The binder, an antibody Fv, covered a patch of a Knr4/Smi1-like domain-containing protein made up of helices, neighbouring loops and the C-terminal end of the chain. The surface mixed aromatic and aliphatic side chains with charged groups and exposed backbone.

Target sequence: MWKDYFQGISKDCIFSTPATKDEIDKVESLLNVSLPQEFKEIIFETNGVKESGLGLIWPLERIINENKHYRDGVLEEYYMPFGNLVFFADSGIGDLFAFPVAQDGVCRDDVFVWNHINDSRMWVAPSVTTYAEWWLNGNLEI

Starting design: VH: EVQLVESGGGLIQPGGSLRLSCAASGLTVRISVISWVRQAPGKGLEWVSVLDIRGRTNYAGSVKGRFTISRDNSKNTLYLQMNSLRAEDTAVYYCARPEGLNGGLVWGQGTTVTVSS VL: DIQMTQSPSSLSASVGDRVTITCRASQSYKYLLNWYQQKPGKAPKLLIYAASKLQSGVPSRFSGSGSGTDFTLTISSLQPEDFATYYCQQNHGDGTMTFGPGTKVDIK

Backbone model:
Amino acid sequence: MWKDYFQGISKDCIFSTPATKDEIDKVESLLNVSLPQEFKEIIFETNGVKESGLGLIWPLERIINENKHYRDGVLEEYYMPFGNLVFFADSGIGDLFAFPVAQDGVCRDDVFVWNHINDSRMWVAPSVTTYAEWWLNGNLEI
Amino acid sequence: EVQLVESGGGLIQPGGSLRLSCAASGLTVRISVISWVRQAPGKGLEWVSVLDIRGRTNYAGSVKGRFTISRDNSKNTLYLQMNSLRAEDTAVYYCARPEGLNGGLVWGQGTTVTVSS
Amino acid sequence: DIQMTQSPSSLSASVGDRVTITCRASQSYKYLLNWYQQKPGKAPKLLIYAASKLQSGVPSRFSGSGSGTDFTLTISSLQPEDFATYYCQQNHGDGTMTFGPGTKVDIK
């Protein structure tokens, strides 16, 4: 179902093996968050999504690794804390796409971009699927 | 104004070592994604290496194992340590960084490395 | 490894001509494609970013088009200062990149 949606946007989308419930639960436990429902549905079908060479959605292992690094305090002299974001994709130039995290640890459905140069956290899409569509079609406004 | 100034080029024998510097002003190297790009005489541009803000590195296959990219945050300077130099490493070396989300590069003026017997 | 080609490798043209240069990549990175102009002894100069967006200070006679794997740089009316070598460059989403081999534009 979600694979068909992504292939409808671009036939060059590449998928991976589905993630298990245990793998998703591990990410939520390690990061102390609740991931967006639509995102979890996608990951249950494919653990990450690429369009040719573009990483549209990272696999769960990378999500854990990247978010643990940004949350470890090493960058705090340059940036505000990252506990209010869960990164799930990169732009390739240092900027990252993220779900915002509410005070109760529940991720919102909308997508922000973190700008590594000036630390801005700006809304770019109402959902991960809209983010993917707009980026692939050249309509993502940043 | 962002400026990138390369230095450390020179004439070196094959098998030798050389360290290039890229001094930055108007940006903070610690939180920048910066590449080395080279151009052999009369030839095109070739990407060499990149260092990201997490300290992760990547290298072109032709230099992997011989070149090391690094930075010194107190000096706001990027380095390229070049070991086991070969004649084909003869080039002008630029440092360059993306400006903006889609990655158009801002370039330094280059420093020349000549590897010759 | 990502391969990039440019066509033609060189061309001769007169002032006022319309010039078209193409770039093909072996792998798609969507709109992450830039064009540079380089004159002898100088660092490359950015002309076009994100496949089609004109860099500040670049004359409007330059335009870019394409996405995915096939891209075009167009100079609508060649000027004397446009005789140079032109490179496409693709970003790969992980901080790595590849340059096209270049297209030399000479005076006819």

Residues are numbered sequentially along each chain, with no antibody numbering scheme. All structures and binding changes here were computed by structure prediction, and none was measured.

At the outset, CDR-H1 lay against target Y78 and Y79, while heavy R54 and R56 in CDR-H2 formed salt bridges with target E66. CDR-H3 reached target I93 and I142, and the light chain met target G92, L136 and G138. Each design was made from the best one so far, the parent, and compared with it.

## Heavy I31R

Carrying heavy I31R, the binder was predicted to attach to the target less firmly. In CDR-H1, the isoleucine had packed against target Y78 and Y79. The arginine variant could not be placed reliably, so its contacts are unknown, but a long, charged side chain was probably a poor substitute against those rings. The parent kept I31.

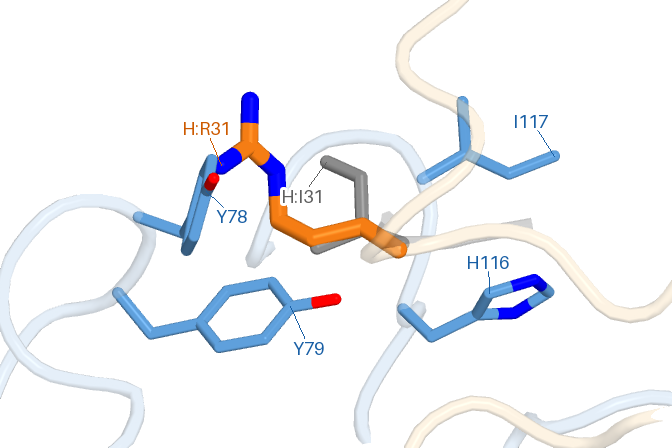
Heavy I31R laid onto the parent's pose near target Y78, Y79, H116 and I117, with the old side chain gray, the new one orange and target residues blue. Only one of the repeated predictions is pictured each time, with dashes for its possible hydrogen bonds; some don't hold up in repeat predictions, and the text doesn't count them.

## Light N91Y

For variant light N91Y, predicted affinity was higher than the parent's. The asparagine in CDR-L3 had made no consistent contact, whereas tyrosine packed against target I93, and light L32 gained contact with target W135. The ring plausibly supplied the reach and nonpolar surface needed to cover the isoleucine. This design became the parent.

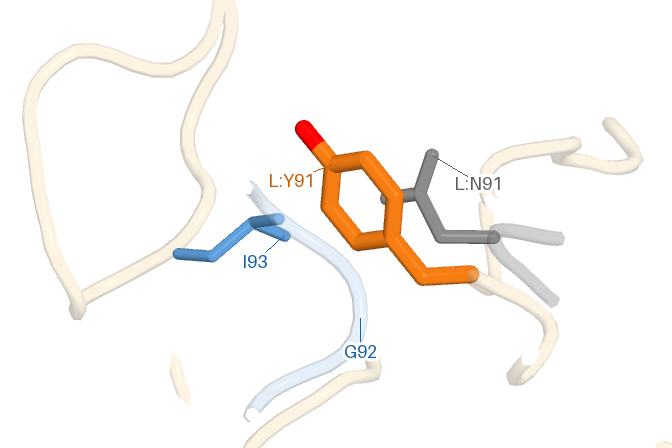
Light N91Y with target G92 and I93.

## Light H92S

Our calculations indicated that light H92S was about neutral toward complex formation. This CDR-L3 histidine had no lasting hold on the target, and serine only grazed target S52 and L54. With little apparently lost or gained, the mutation was not kept.

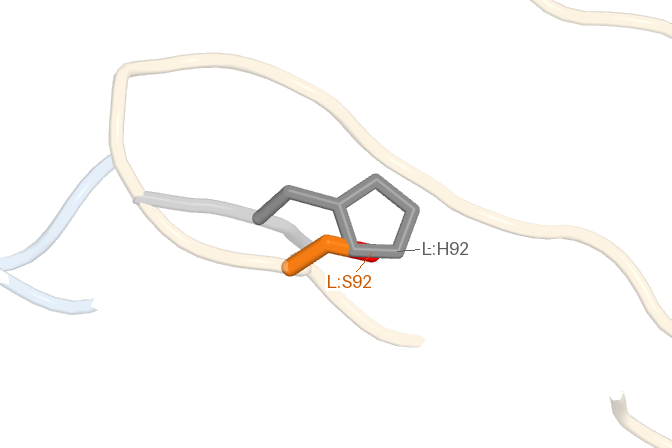
Light H92S, with no target residue near enough to be drawn.

## Light Y29N

With light Y29N, the binder was expected to hold the target more firmly. The CDR-L1 tyrosine had brushed target E51 and L54, and asparagine lay just as lightly against target L54, W135 and L136. Such faint contacts do not explain the gain. The mutation was carried forward.

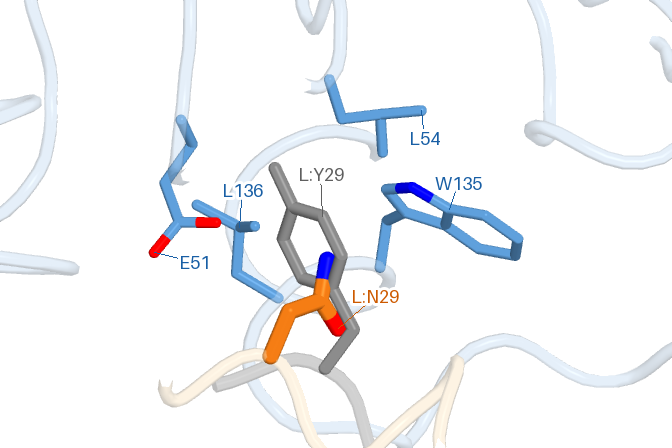
Light Y29N with target E51, L54, W135 and L136.

## Heavy G100D

Variant heavy G100D had a computed affinity similar to the parent's. The CDR-H3 glycine had skimmed target I93, D95 and I117. Aspartate packed against target I117 and made a backbone hydrogen bond to target N115, but neighbouring heavy L101 lost target I142. Gain and loss may have cancelled, and the parent was unchanged.

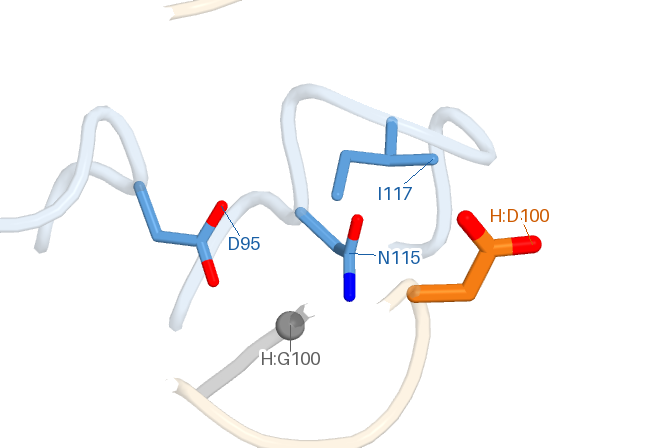
Heavy G100D with target D95, N115 and I117.

## Light Y91S

The calculations suggested that light Y91S disfavored complex formation. Where tyrosine had rested on target I93, serine made only glancing contact with target G92 and I93. Both small polar residues seen here, asparagine and serine, thus fell short of tyrosine, which suggests that covering I93 was what mattered. Light Y91 stayed.

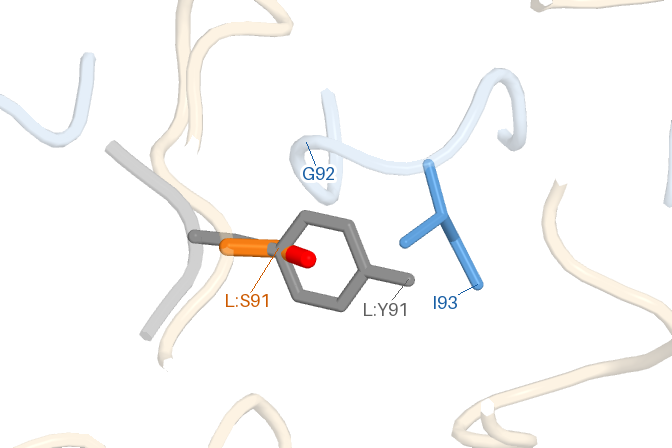
Light Y91S with target G92 and I93.

## Light Y31G

Carrying light Y31G, the binder was predicted to attach far less firmly. In the parent, this CDR-L1 tyrosine packed against target W135. Glycine kept no steady contact, and the binder shifted on the target. The aromatic pairing probably helped seat the light chain, though glycine may also have loosened the loop. The mutation was dropped.

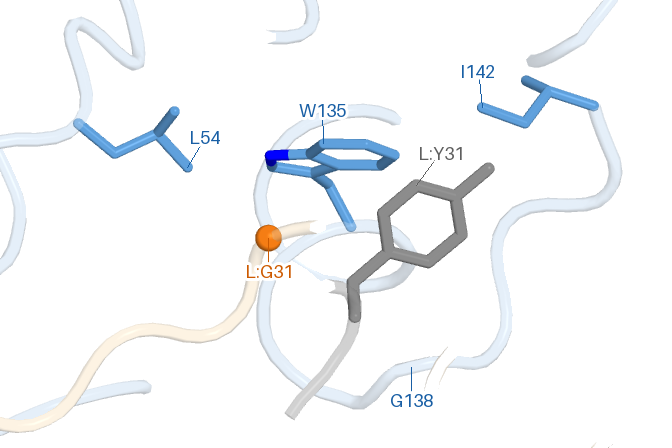
Light Y31G with target L54, W135, G138 and I142.

## Heavy T28I

Modelled affinity for heavy T28I was far higher than the parent's. Threonine and isoleucine both packed against target Y78 from CDR-H1. Both are beta-branched, but isoleucine replaces the hydroxyl with more hydrocarbon, which should suit an aromatic ring. Elsewhere, light Q27 gained a hydrogen bond to the backbone of target S52 and heavy V33 lost target H116, so the effect may not have been purely local. This design became the parent.

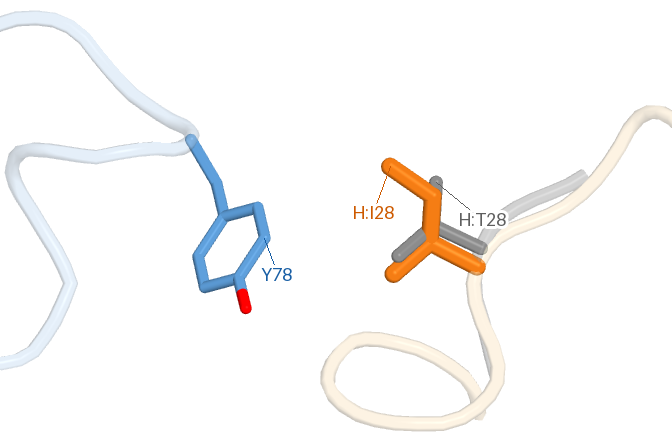
Heavy T28I with target Y78.

## Light L32I

Our calculations indicated that light L32I strongly disfavored complex formation. The CDR-L1 leucine had packed against target L54 and W135. Isoleucine held neither, and the bond from light Q27 to target S52 disappeared. The residues are isomers, so shape was the likely cause: branching nearer the backbone may have cost reach or disturbed the loop. Leucine was retained.

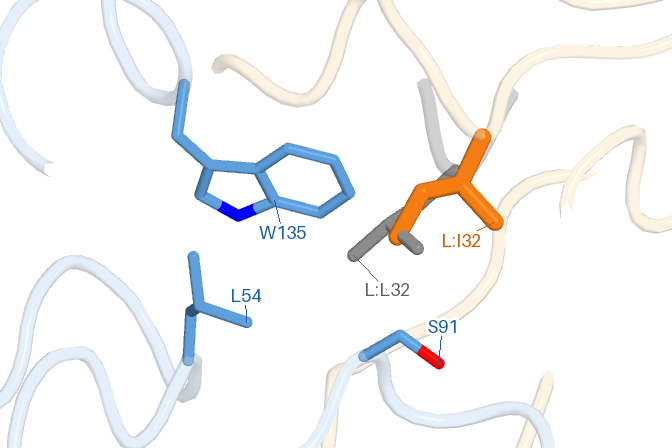
Light L32I with target L54, S91 and W135.

## Heavy P98I

With heavy P98I, the binder was expected to attach more firmly. Both residues packed against target I93, but releasing the proline's constraint may have let CDR-H3 and its neighbours settle differently. Light K53 gained a hydrogen bond to the backbone of target I142, and light D94 paired backbone to backbone with target G92. Light L32 lost its packing on target L54 and W135, so those contacts were apparently dispensable in this arrangement. The mutation joined the parent.

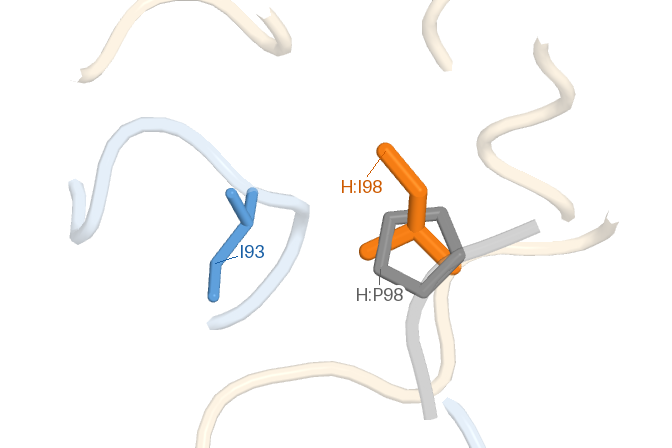
Heavy P98I with target I93.

## Heavy G100T

For variant heavy G100T, predicted affinity was lower than the parent's. Glycine now lay lightly against target I93, D95 and H116. Threonine packed on target D95 and I117, light L32 regained target L54, and light D94 formed a salt bridge with target R62. However, heavy L101 lost its packing on target D95, and the hydrogen bonds from light K53 and D94 to the target backbone broke. These losses seem to have outweighed the gains, and glycine stayed.

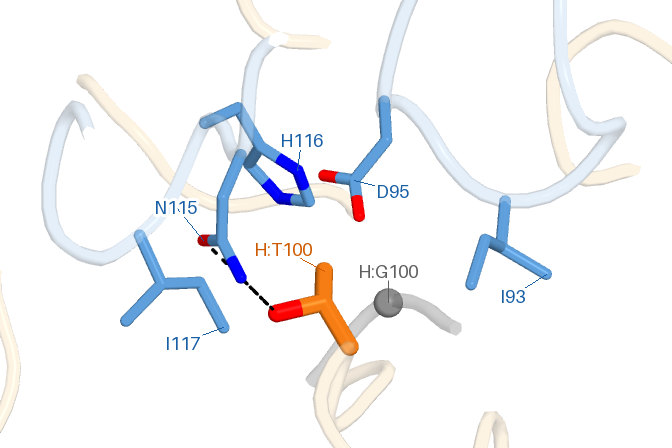
Heavy G100T with target I93, D95, N115, H116 and I117.

## Heavy G100K

By our calculations, heavy G100K disfavored complex formation. Lysine might have paired with target D95, but it only grazed that residue and target N115, adding little to the glycine's faint contacts. Light N29 gained target W135, while heavy L101 lost target S91 and light K53 and D94 again lost their bonds to the target backbone. The parent stood.

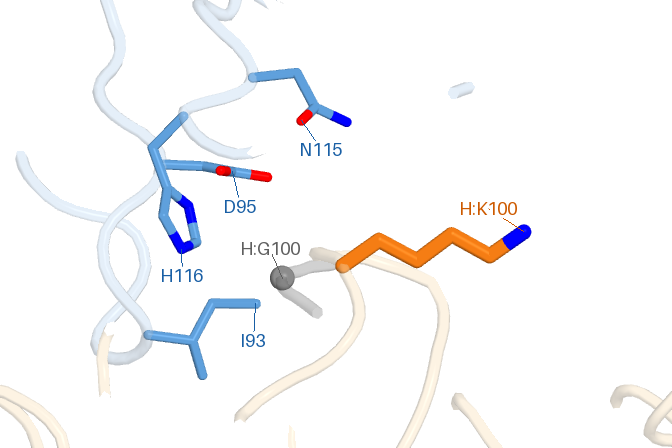
Heavy G100K with target I93, D95, N115 and H116.

## Light K30I

Carrying light K30I, the binder was predicted to hold the target much less firmly. This CDR-L1 lysine had formed a salt bridge with target E51 while packing against target L54 and W135. No reliable pose emerged for the variant. Isoleucine is shorter and uncharged, so it presumably could not reproduce that combination. Lysine was kept.

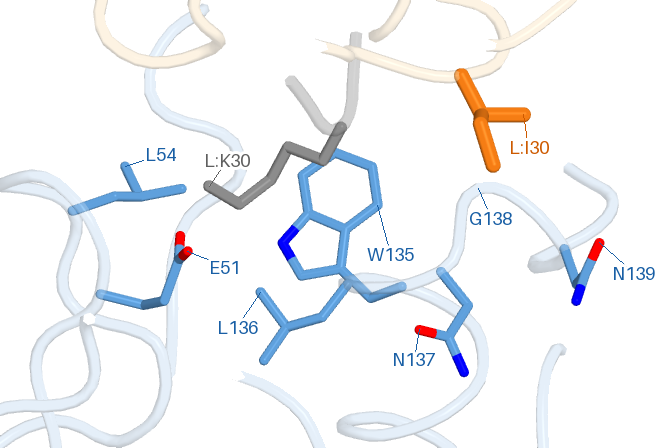
Light K30I laid onto the parent's pose, with target E51, L54, W135, L136, N137, G138 and N139.

## Heavy G100Y

Computed affinity for heavy G100Y was lower than the parent's. Unlike glycine, tyrosine packed against target I117 and N118 and hydrogen-bonded to the latter. Heavy I53 also gained target L75, and light D94 formed a salt bridge with target R62. Yet heavy R97 lost target I117, and heavy L101 lost target S91 and I93. The ring seems to have won its contacts at its neighbours' expense, and it was not adopted.

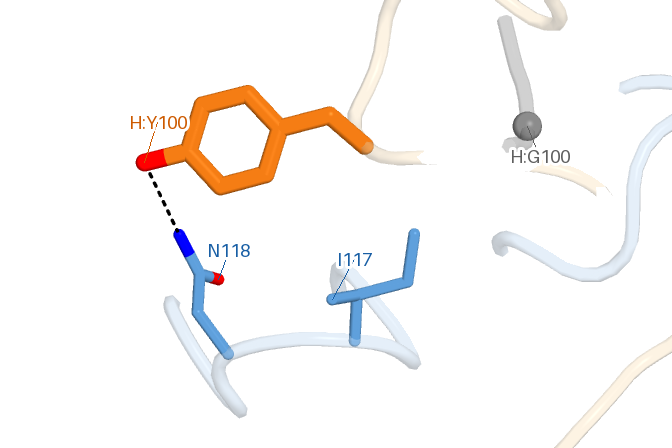
Heavy G100Y with target I117 and N118, the parent laid onto the variant's pose.

## Heavy G100R

Our calculations indicated that heavy G100R disfavored complex formation. Arginine traded the glycine's light contacts for a brush with target I117. Heavy I53 gained target L75, light L32 gained target L54, and light Y31 bonded to the backbone of target I142. Heavy L101, though, lost its packing on target S91 and I93 and its backbone hydrogen bond to target D95.

Every replacement of heavy G100 cost L101 some contact, which suggests that glycine let the loop place that leucine well. Only aspartate broke even, and it was tested on an earlier parent. Glycine remained.

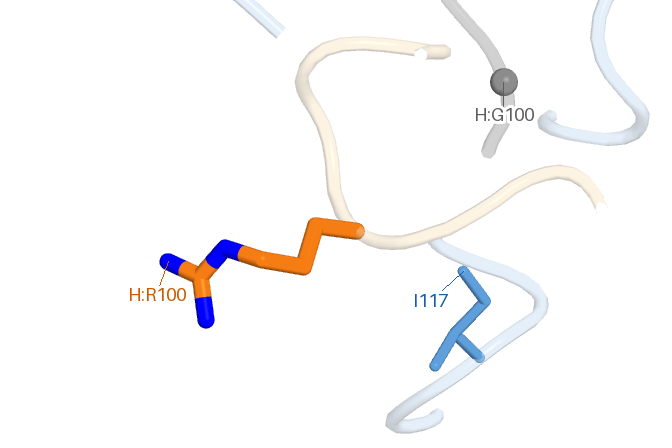
Heavy G100R with target I117, the parent laid onto the variant's pose.

## Heavy I31W

With heavy I31W, the binder was expected to attach far less firmly. Tryptophan kept the isoleucine's partners, target Y78 and Y79, and added target L75, but the binder moved. Heavy R54 lost target Y70, and light K53 and D94 lost their bonds to the target backbone. Together with the arginine result, this suggests a site with little room for anything larger than isoleucine. The mutation was discarded.

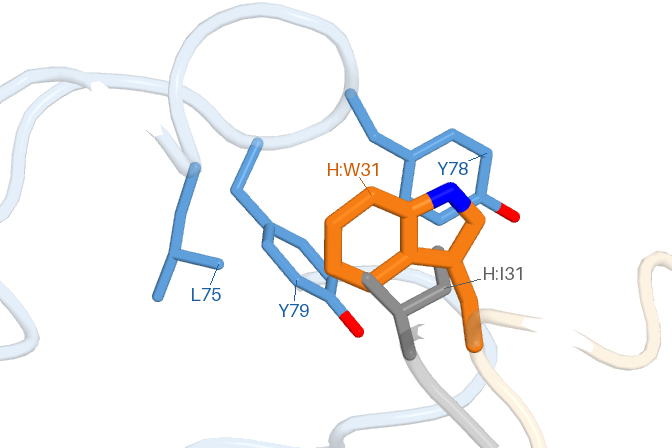
Heavy I31W with target L75, Y78 and Y79.

## Heavy I53S

Variant heavy I53S had a predicted affinity similar to the parent's. The CDR-H2 isoleucine had packed against target H116, whereas serine merely grazed target Y70. Heavy R54 lost its packing on that tyrosine, and light D94 lost its bond to target G92. The contacts do not explain why these losses cost so little. The parent was retained.

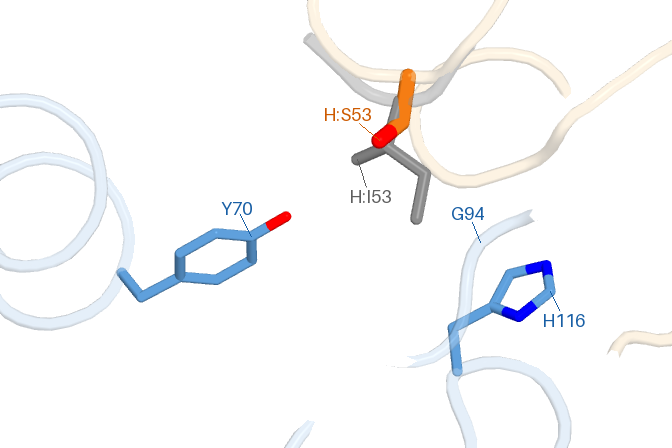
Heavy I53S with target Y70, G94 and H116.

## What the target wants

The best design carried heavy T28I and P98I with light Y29N and N91Y. It was predicted to bind far better than the starting design, with a confidently modelled interface.

Final design: VH: EVQLVESGGGLIQPGGSLRLSCAASGLIVRISVISWVRQAPGKGLEWVSVLDIRGRTNYAGSVKGRFTISRDNSKNTLYLQMNSLRAEDTAVYYCARIEGLNGGLVWGQGTTVTVSS VL: DIQMTQSPSSLSASVGDRVTITCRASQSNKYLLNWYQQKPGKAPKLLIYAASKLQSGVPSRFSGSGSGTDFTLTISSLQPEDFATYYCQQYHGDGTMTFGPGTKVDIK

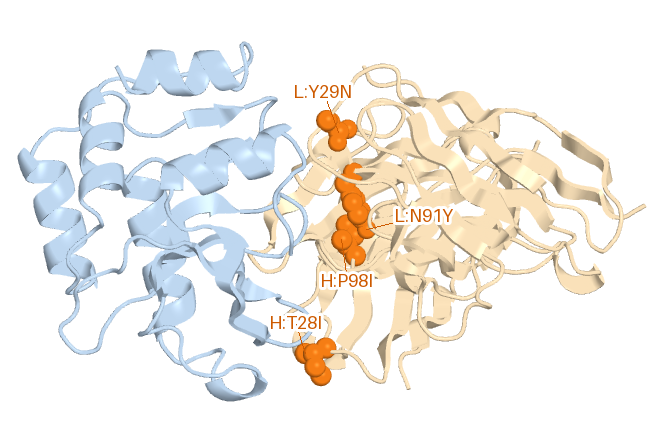
The whole final complex, with the target pale blue, the binder pale orange and side chains that differ from the start as orange spheres.

The predictions favored well-fitted nonpolar side chains on the target's hydrophobic patches. Target Y78 and Y79 were best served by isoleucines at heavy 28 and 31, and target I93 by isoleucine at heavy 98 and tyrosine at light 91. Around target W135, they favored tyrosine at light 31 and a lysine at light 30 that also paired with target E51. Leucine at light 32 and asparagine at light 29 were preferred too, though neither packed steadily on the target in the final model.

In CDR-H3, they favored keeping glycine at heavy 100 beside L101, which reached target S91, I93, D95, W135 and I142. The salt bridges from heavy R54 and R56 to target E66 were present at both start and finish, but those arginines were never mutated. Serine was tolerated at heavy 53 and light 92.

The predictions argued against enlarging heavy 31, shrinking light 31 or 91, putting isoleucine at light 30 or 32, and placing threonine, lysine, tyrosine or arginine at heavy 100. A new contact was not enough to raise predicted affinity when it came at the expense of the packing around it.